# Shaping a minibinder for a polymerase beta-like domain

The target is a DNA polymerase beta-like N-terminal domain-containing protein from Chloroflexota: MRFDEVMTNSQIAAVFDEIASMLERKKDNIFKIRAYRKVARAVGELAEPIAKLVADDRLHEIPGVGPAISKKITELVSTGRLEYLERLKKELAEQSHAVES

The starting design is a 92-residue minibinder: MLTLRDHAEEMLRELKKFAESGDEPSVILRHLLIRYRDVKRAIRYAPPSDAEDASLFLRHFRENFGRAKSREEFNAAVRQTAEDLQNLLNVD

Predicted structure:
Amino acid sequence: MRFDEVMTNSQIAAVFDEIASMLERKKDNIFKIRAYRKVARAVGELAEPIAKLVADDRLHEIPGVGPAISKKITELVSTGRLEYLERLKKELAEQSHAVES
Amino acid sequence: MLTLRDHAEEMLRELKKFAESGDEPSVILRHLLIRYRDVKRAIRYAPPSDAEDASLFLRHFRENFGRAKSREEFNAAVRQTAEDLQNLLNVD
Repeated sequence: MRFDEVMTNSQIAAVFDEIASMLERKKDNIFKIRAYRKVARAVGELAEPIAKLVADDRLHEIPGVGPAISKKITELVSTGRLEYLERLKKELAEQSHAVES
Repeated sequence: MLTLRDHAEEMLRELKKFAESGDEPSVILRHLLIRYRDVKRAIRYAPPSDAEDASLFLRHFRENFGRAKSREEFNAAVRQTAEDLQNLLNVD
């Protein structure tokens, strides 16, 4: 993958909204769900590319972004993928099959 | 002057300590109610989004402990409240 095809702020915000929605379907903790929604909104409202904030070690400037979410943003920007999202997808797929059985 | 976050972090530290301590429920709750009041006061000076989250957390605090009828249920309320607050603070 070429790094000049890095995810946009909107694409990263959408990942965090997707995480929040998946947690909601899992009936996970409401405060965790709200935390991801806030991050999605804050990232979508950034005035500069989030990749610049990663490069400059400035992720803490984003409202609601602590160490755990900083790691997730860094992973997304660096690799274009997020292991946590893939795990949630698997958990929801397993949950759906269990309900159907 | 301590911020909403400072008070919430102190409350989380106490919740984690009490989850492992074996102290009597009445002792634990007395200490946690002090933290509850500190958080409630700090809401007035917090950004709107943080104030909304903290207000919801305080409501869940009251629900969790208000439903606890046994020692086992009280211990579960401590653990649930710690989990709520840990997620609100986005630490872990």

The site is mostly helical. Target F31 lies against binder L56, F57 and H60 from helix 3, and D84, N87 and L88 from helix 4. Target R34 and K38 form salt bridges with acidic residues of helix 3, while target N29 hydrogen-bonds to binder D84. All structures and effects on binding described here are computed, not measured.

## 1. D84->N and L88->I

Should D84->N with L88->I weaken the starting design's binding?

No, it should bind better, and both mutations carry forward. These helix 4 positions still touch target F31, and position 84 keeps its hydrogen bond to target N29. Binder N87 now hydrogen-bonds to N29 instead of just resting against it. That bond may help, though neither mutation can be credited alone.

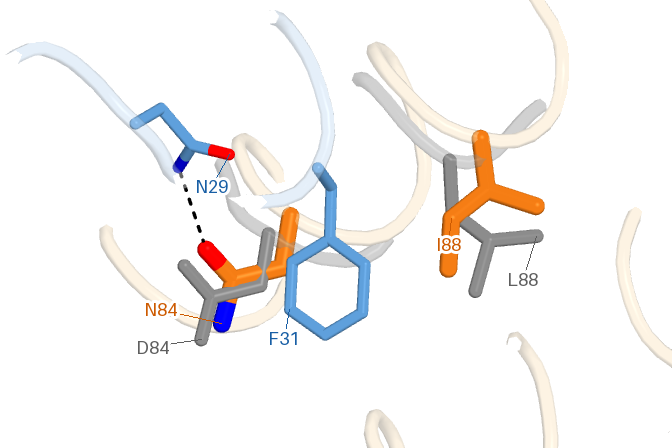
D84->N and L88->I, with old side chains in gray, new ones in orange, and target N29 and F31 in blue. Throughout, dashed lines are the polar contacts of just the one model drawn; the text goes by what most predictions agree on, which may be fewer bonds.

## 2. D53->N and N84->D

Do D53->N and N84->D improve recognition of the target?

No, predicted recognition worsens greatly. In helix 3, D53 trades salt bridges with target R34 and K38 for a hydrogen bond to R34. Binder S49 also loses a hydrogen bond to K38, and E52 its packing on R34. Position 84 keeps its contacts, so the lost charge pairing is a plausible cause.

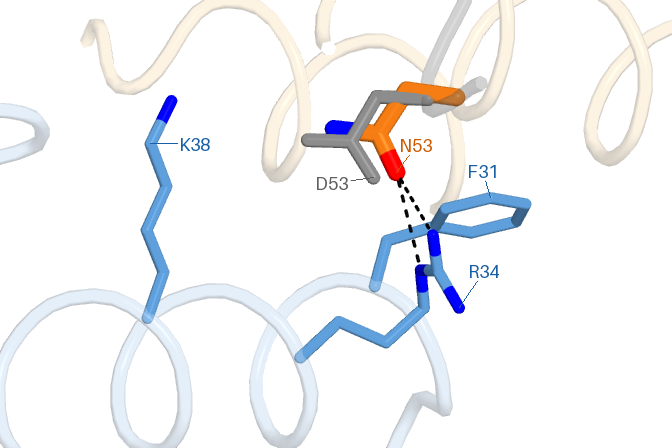
D53->N beside target F31, R34 and K38.

## 3. L2->K and D92->E

Is the variant with L2->K and D92->E tighter or looser than the best design so far?

It is predicted to be tighter, and both mutations are kept. Loop position 2 has no lasting target contact either way. At the binder's other end, D92 only grazes target A68, whereas E92 hydrogen-bonds through its backbone to target Y36 and K72. A better-anchored tail may explain the gain.

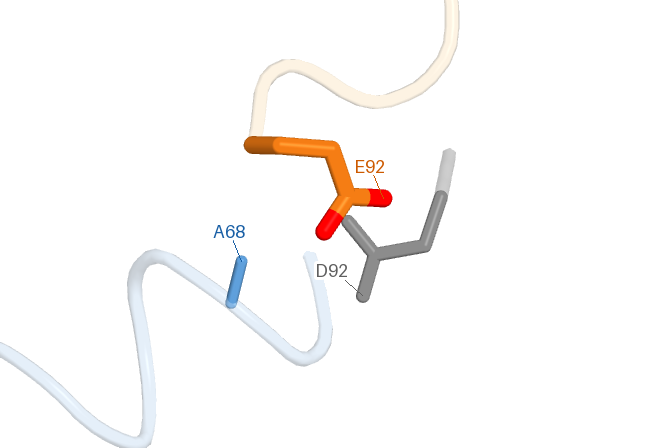
D92->E near target A68, with the old binder overlaid on the new pose.

## 4. N64->D

Should N64->D bind worse than the best design so far?

Yes, it is expected to bind worse. Neither asparagine nor aspartate at this helix 3 position engages the target steadily, so the contacts leave the decline unexplained.

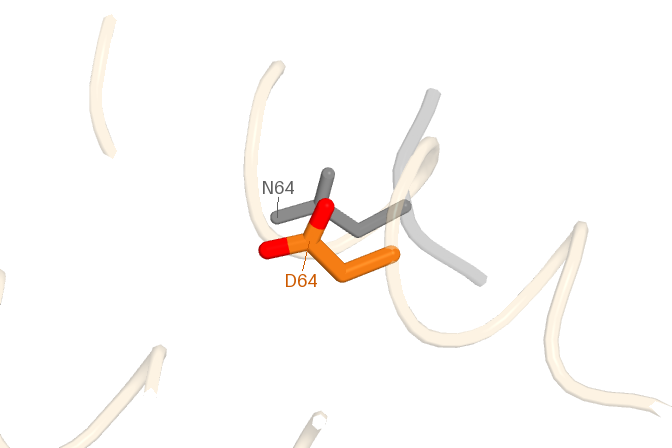
N64->D, with no target residue close enough to draw.

## 5. H60->E and N84->H

Does pairing H60->E with N84->H improve recognition?

No, modelled recognition falls sharply. Both positions, in helices 3 and 4, still meet target F31, but binder residues 84 and 87 lose their hydrogen bonds to target N29. That loss could be costly, as could placing a charged glutamate against a nonpolar ring.

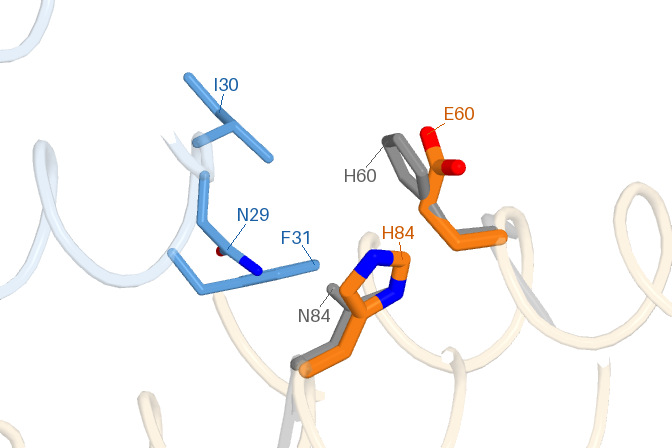
N84->H and H60->E with target N29, I30 and F31.

## 6. V27->Y

Does V27->Y make a tighter or a looser binder?

The prediction is looser. Position 27, in helix 2, makes no consistent target contact before or after. Binder N90 gains a hydrogen bond to the backbone of target G64, which does not account for the setback.

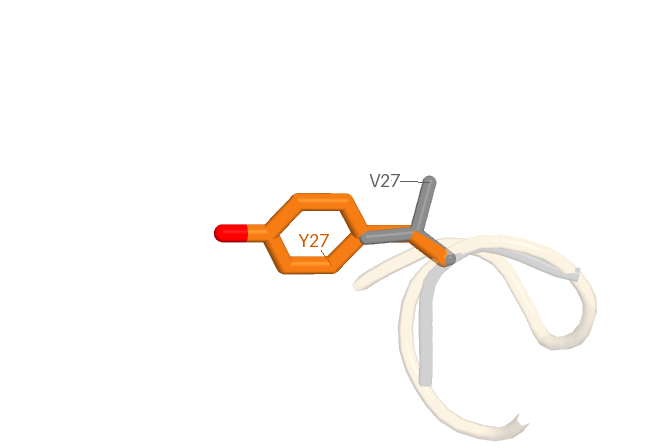
V27->Y, with the old binder overlaid on the new pose and no target residue nearby.

## 7. E20->A and R71->D

Should E20->A together with R71->D weaken binding?

Yes, computed binding is weaker. Charges change in helices 1 and 4, at positions without steady target contacts. Binder N90 picks up a hydrogen bond to the backbone of target I69, but the contacts offer no clear cause.

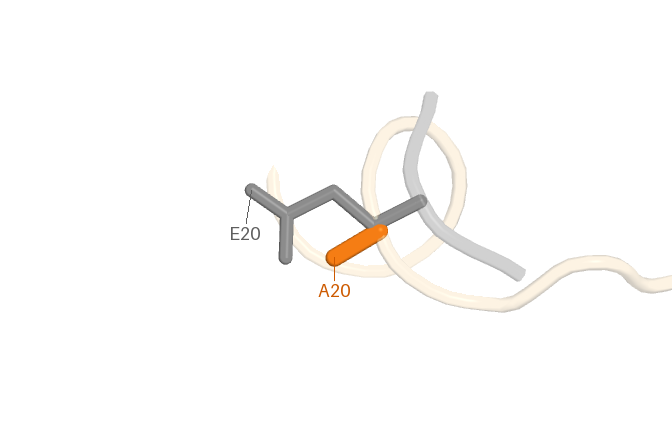
E20->A, with no target residue within drawing range.

## 8. I88->E

Does I88->E confer better recognition?

No, recognition is predicted to be far worse. Glutamate still lies against target F31, as isoleucine does, and binder N87 adds packing on target N29. This helix 4 position probably needs a nonpolar side chain, since shielding a carboxylate from water beside a phenyl ring is costly.

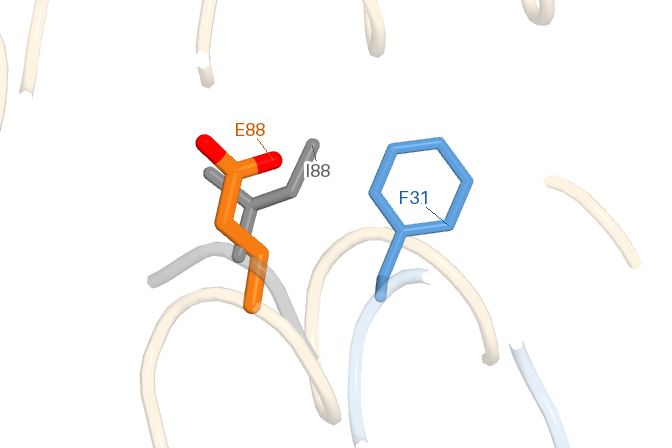
I88->E next to target F31.

## 9. S49->Y and N84->Q

Is binding tighter or looser with S49->Y and N84->Q?

It is modelled as far looser. In the best design so far, S49 in helix 3 hydrogen-bonds to target K38, and N84 engages target N29 and F31. The variant cannot be placed reliably on the target, so its contacts are unknown. Either larger side chain might fit poorly.

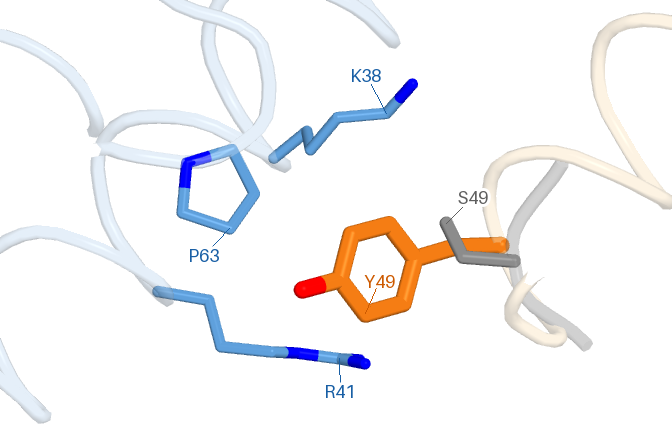
S49->Y with target K38, R41 and P63.

## 10. E52->A and D53->T

Should the variant carrying E52->A and D53->T bind less well?

Yes, it is expected to bind far less well. In helix 3, E52 gives up its salt bridge and packing with target R34, which alanine scarcely reaches. T53 hydrogen-bonds to R34 but lacks aspartate's salt bridges to R34 and K38. This basic patch appears to need acidic partners.

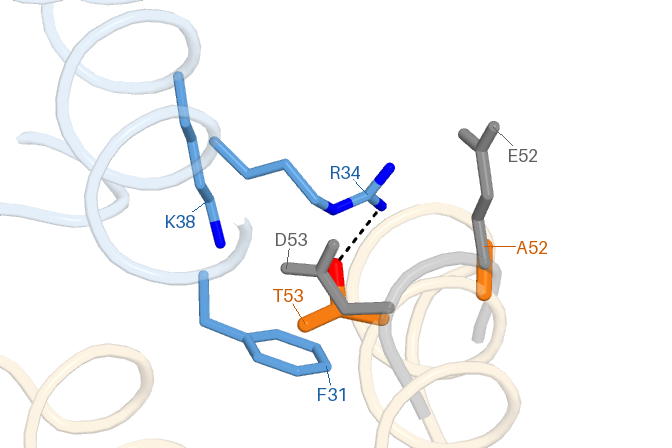
D53->T and E52->A with target F31, R34 and K38.

## 11. V91->W

Does V91->W help the binder recognize its target?

No, predicted recognition worsens. In the binder's tail loop, valine nestles among target K32, A35, Y36 and I69, whereas tryptophan holds no steady contact. Its large ring is probably too bulky for this spot.

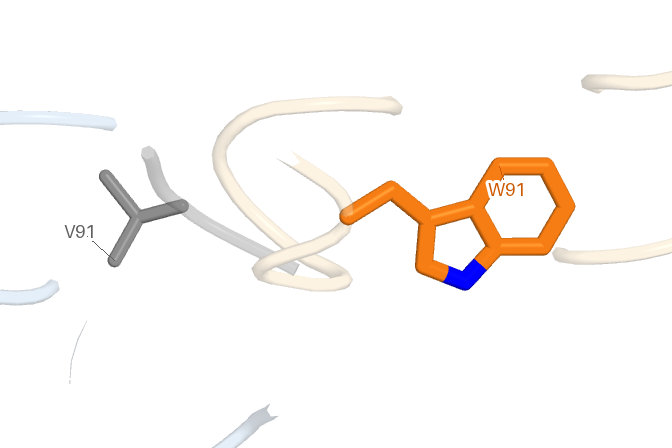
V91->W, with the old binder overlaid on the new pose and no target residue in range.

## 12. E83->K and E92->F

Do E83->K and E92->F tighten or loosen binding?

They loosen computed binding greatly. In helix 4, E83 sits near the like charge of target D28, while K83 only brushes target N29. In the tail, F92 loses the backbone hydrogen bonds to target Y36 and K72. Losing that anchor may outweigh any relief of repulsion.

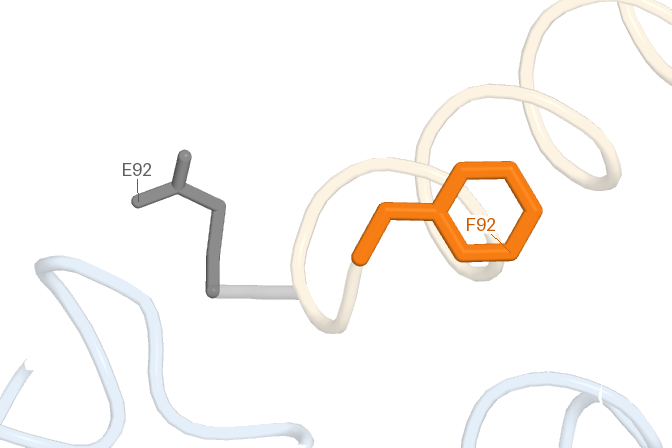
E92->F, with the old binder overlaid on the new pose and no target residue close by.

## 13. D53->Y and N87->I

Should combining D53->Y and N87->I reduce binding?

Yes, a large drop is predicted. Y53 leans on target R34 and hydrogen-bonds to the backbone of target A35, but the salt bridges of D53 are gone. In helix 4, I87 still touches target F31 and K32 but loses the hydrogen bond to N29. Packing seems a poor substitute for these polar pairings.

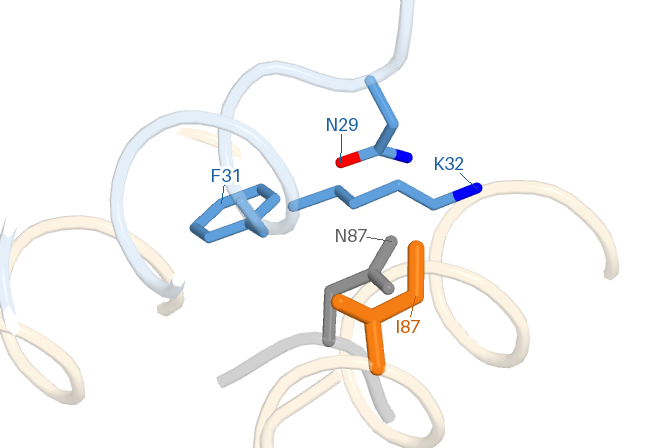
N87->I with target N29, F31 and K32.

## 14. N90->H

Does N90->H improve recognition?

Yes, modelled recognition improves, and the mutation carries forward. In the tail loop, N90 only skims target G66 and P67, and H90 has no steady target contact. Binder E92, however, now rests against target A68, so the benefit may come indirectly from how the tail sits.

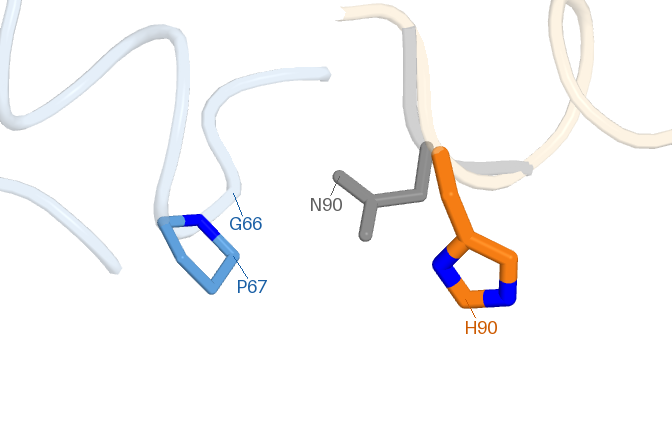
N90->H near target G66 and P67.

## 15. E83->G and E92->V

Is the E83->G and E92->V variant tighter or looser than the best design so far?

It is predicted to be much looser. G83 removes the like charge near target D28 and hardly touches N29. V92 merely grazes target Y36, A68 and K72, losing glutamate's backbone hydrogen bonds and packing. A released tail could be responsible, and glycine may also destabilize helix 4.

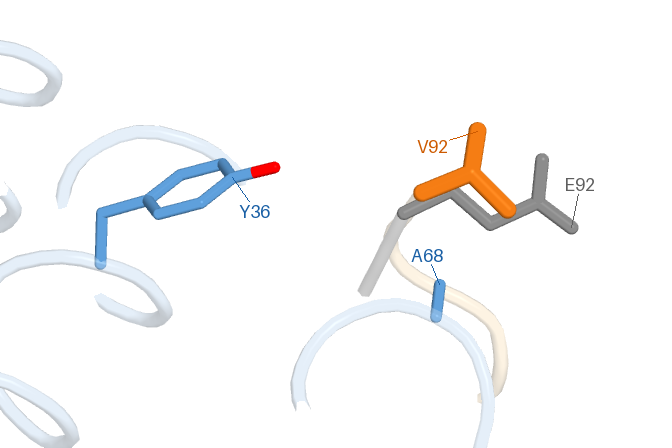
E92->V with target Y36 and A68.

## 16. N84->Y

Should N84->Y bind worse than the best design so far?

Yes, it is expected to bind far worse. Asparagine hydrogen-bonds to target N29 while touching F31, but with tyrosine no dependable arrangement of the complex emerges. This lone mutation suggests that position 84 has little room for a large ring.

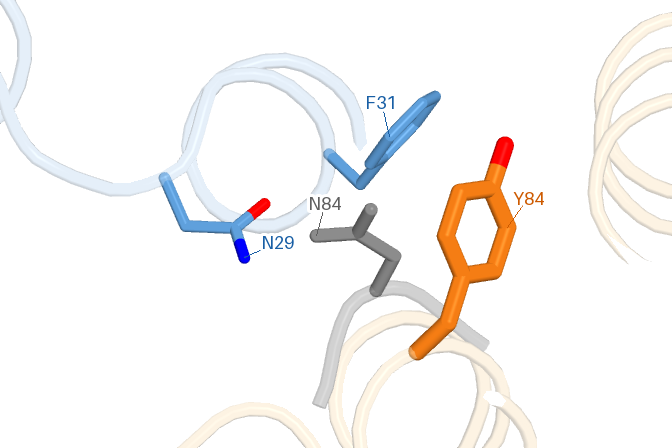
N84->Y beside target N29 and F31.

## 17. Q80->E and N84->R

Do Q80->E and N84->R give better recognition?

No, computed recognition is much poorer. Q80, one turn from N84 in helix 4, has only a glancing contact with target N29, and the variant's contacts are uncertain. Replacing the more closely engaged N84 with a long, charged arginine is the likelier cause, though it is not isolated.

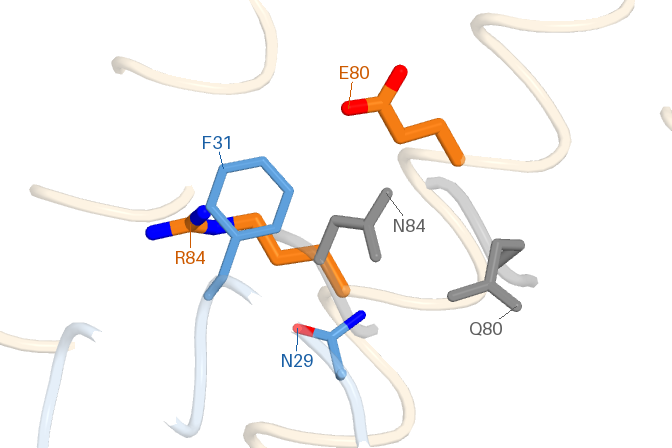
N84->R and Q80->E with target N29 and F31.

## 18. E73->Q and V91->P

Is binding tighter or looser after E73->Q and V91->P?

Neither: predicted affinity is about the same, and the mutations are not kept. Position 73 in helix 4 has no steady target contact either way. P91 retains valine's packing on target A35 and I69, though not on K32 and Y36. Given the tryptophan result, a compact nonpolar residue may be enough here.

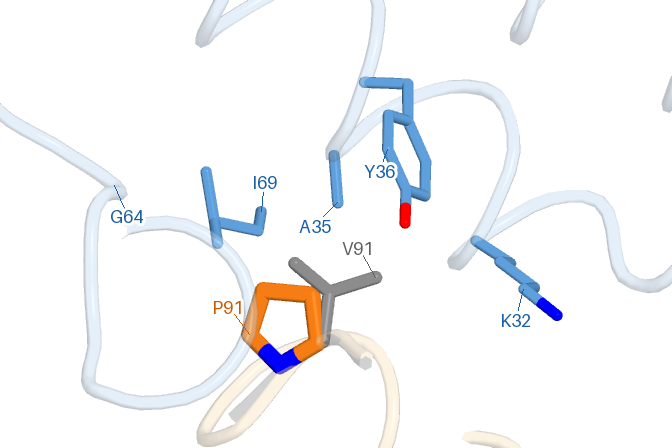
V91->P among target K32, A35, Y36, G64 and I69.

## 19. F57->Y and N84->F

Should F57->Y with N84->F weaken binding?

Yes, modelled binding is far weaker. F57 in helix 3 and N84 both touch target F31 beforehand, and the variant has no trustworthy placement. Phenylalanine cannot supply a side-chain hydrogen bond to target N29, and its bulk recalls N84->Y, but the new hydroxyl at 57 may also contribute.

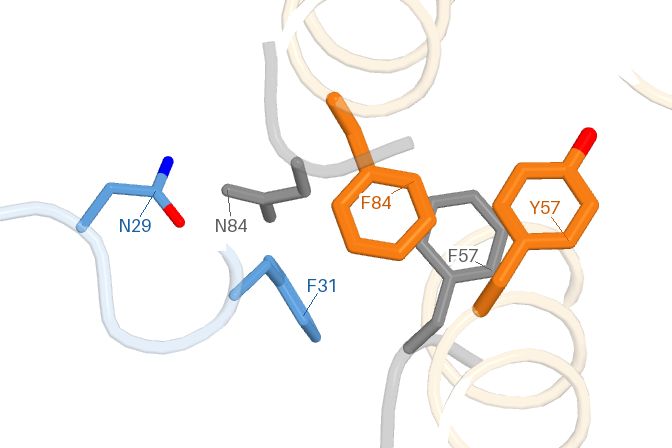
N84->F and F57->Y with target N29 and F31.

## What does this target want from a binder?

The overall best design comes from variant 14 and is predicted to bind far better than the start. It carries L2->K, D84->N, L88->I, N90->H and D92->E: MKTLRDHAEEMLRELKKFAESGDEPSVILRHLLIRYRDVKRAIRYAPPSDAEDASLFLRHFRENFGRAKSREEFNAAVRQTAENLQNILHVE

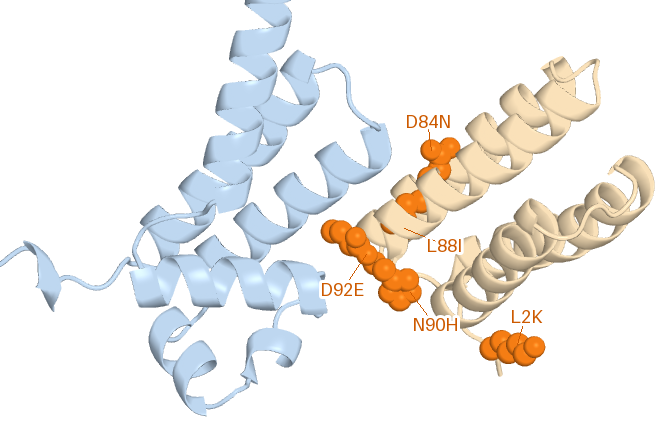
The final complex, with the target pale blue, the binder pale orange and side chains that differ from the start as orange spheres.

The predictions favor a largely nonpolar cradle for target F31, built from binder L56, F57, H60 and I88. Beside it, they favor the small amides N84 and N87, which touch the ring and hydrogen-bond to target N29. Glutamate at 88 is strongly disfavored, as is every variant tried with a larger residue at 84.

Along helix 3, they favor acids: E52 facing target R34, and D53 bridging R34 and K38, with S49 hydrogen-bonding to K38. Every variant that removes the charge at 53 fares far worse, although each includes a second mutation.

In the tail, they favor a compact nonpolar residue at 91 against target A35 and I69, histidine at 90, and glutamate at 92, whose backbone bonds to target Y36 and K72. They argue against tryptophan at 91 and, less certainly because position 83 changes alongside it, against nonpolar replacements at 92.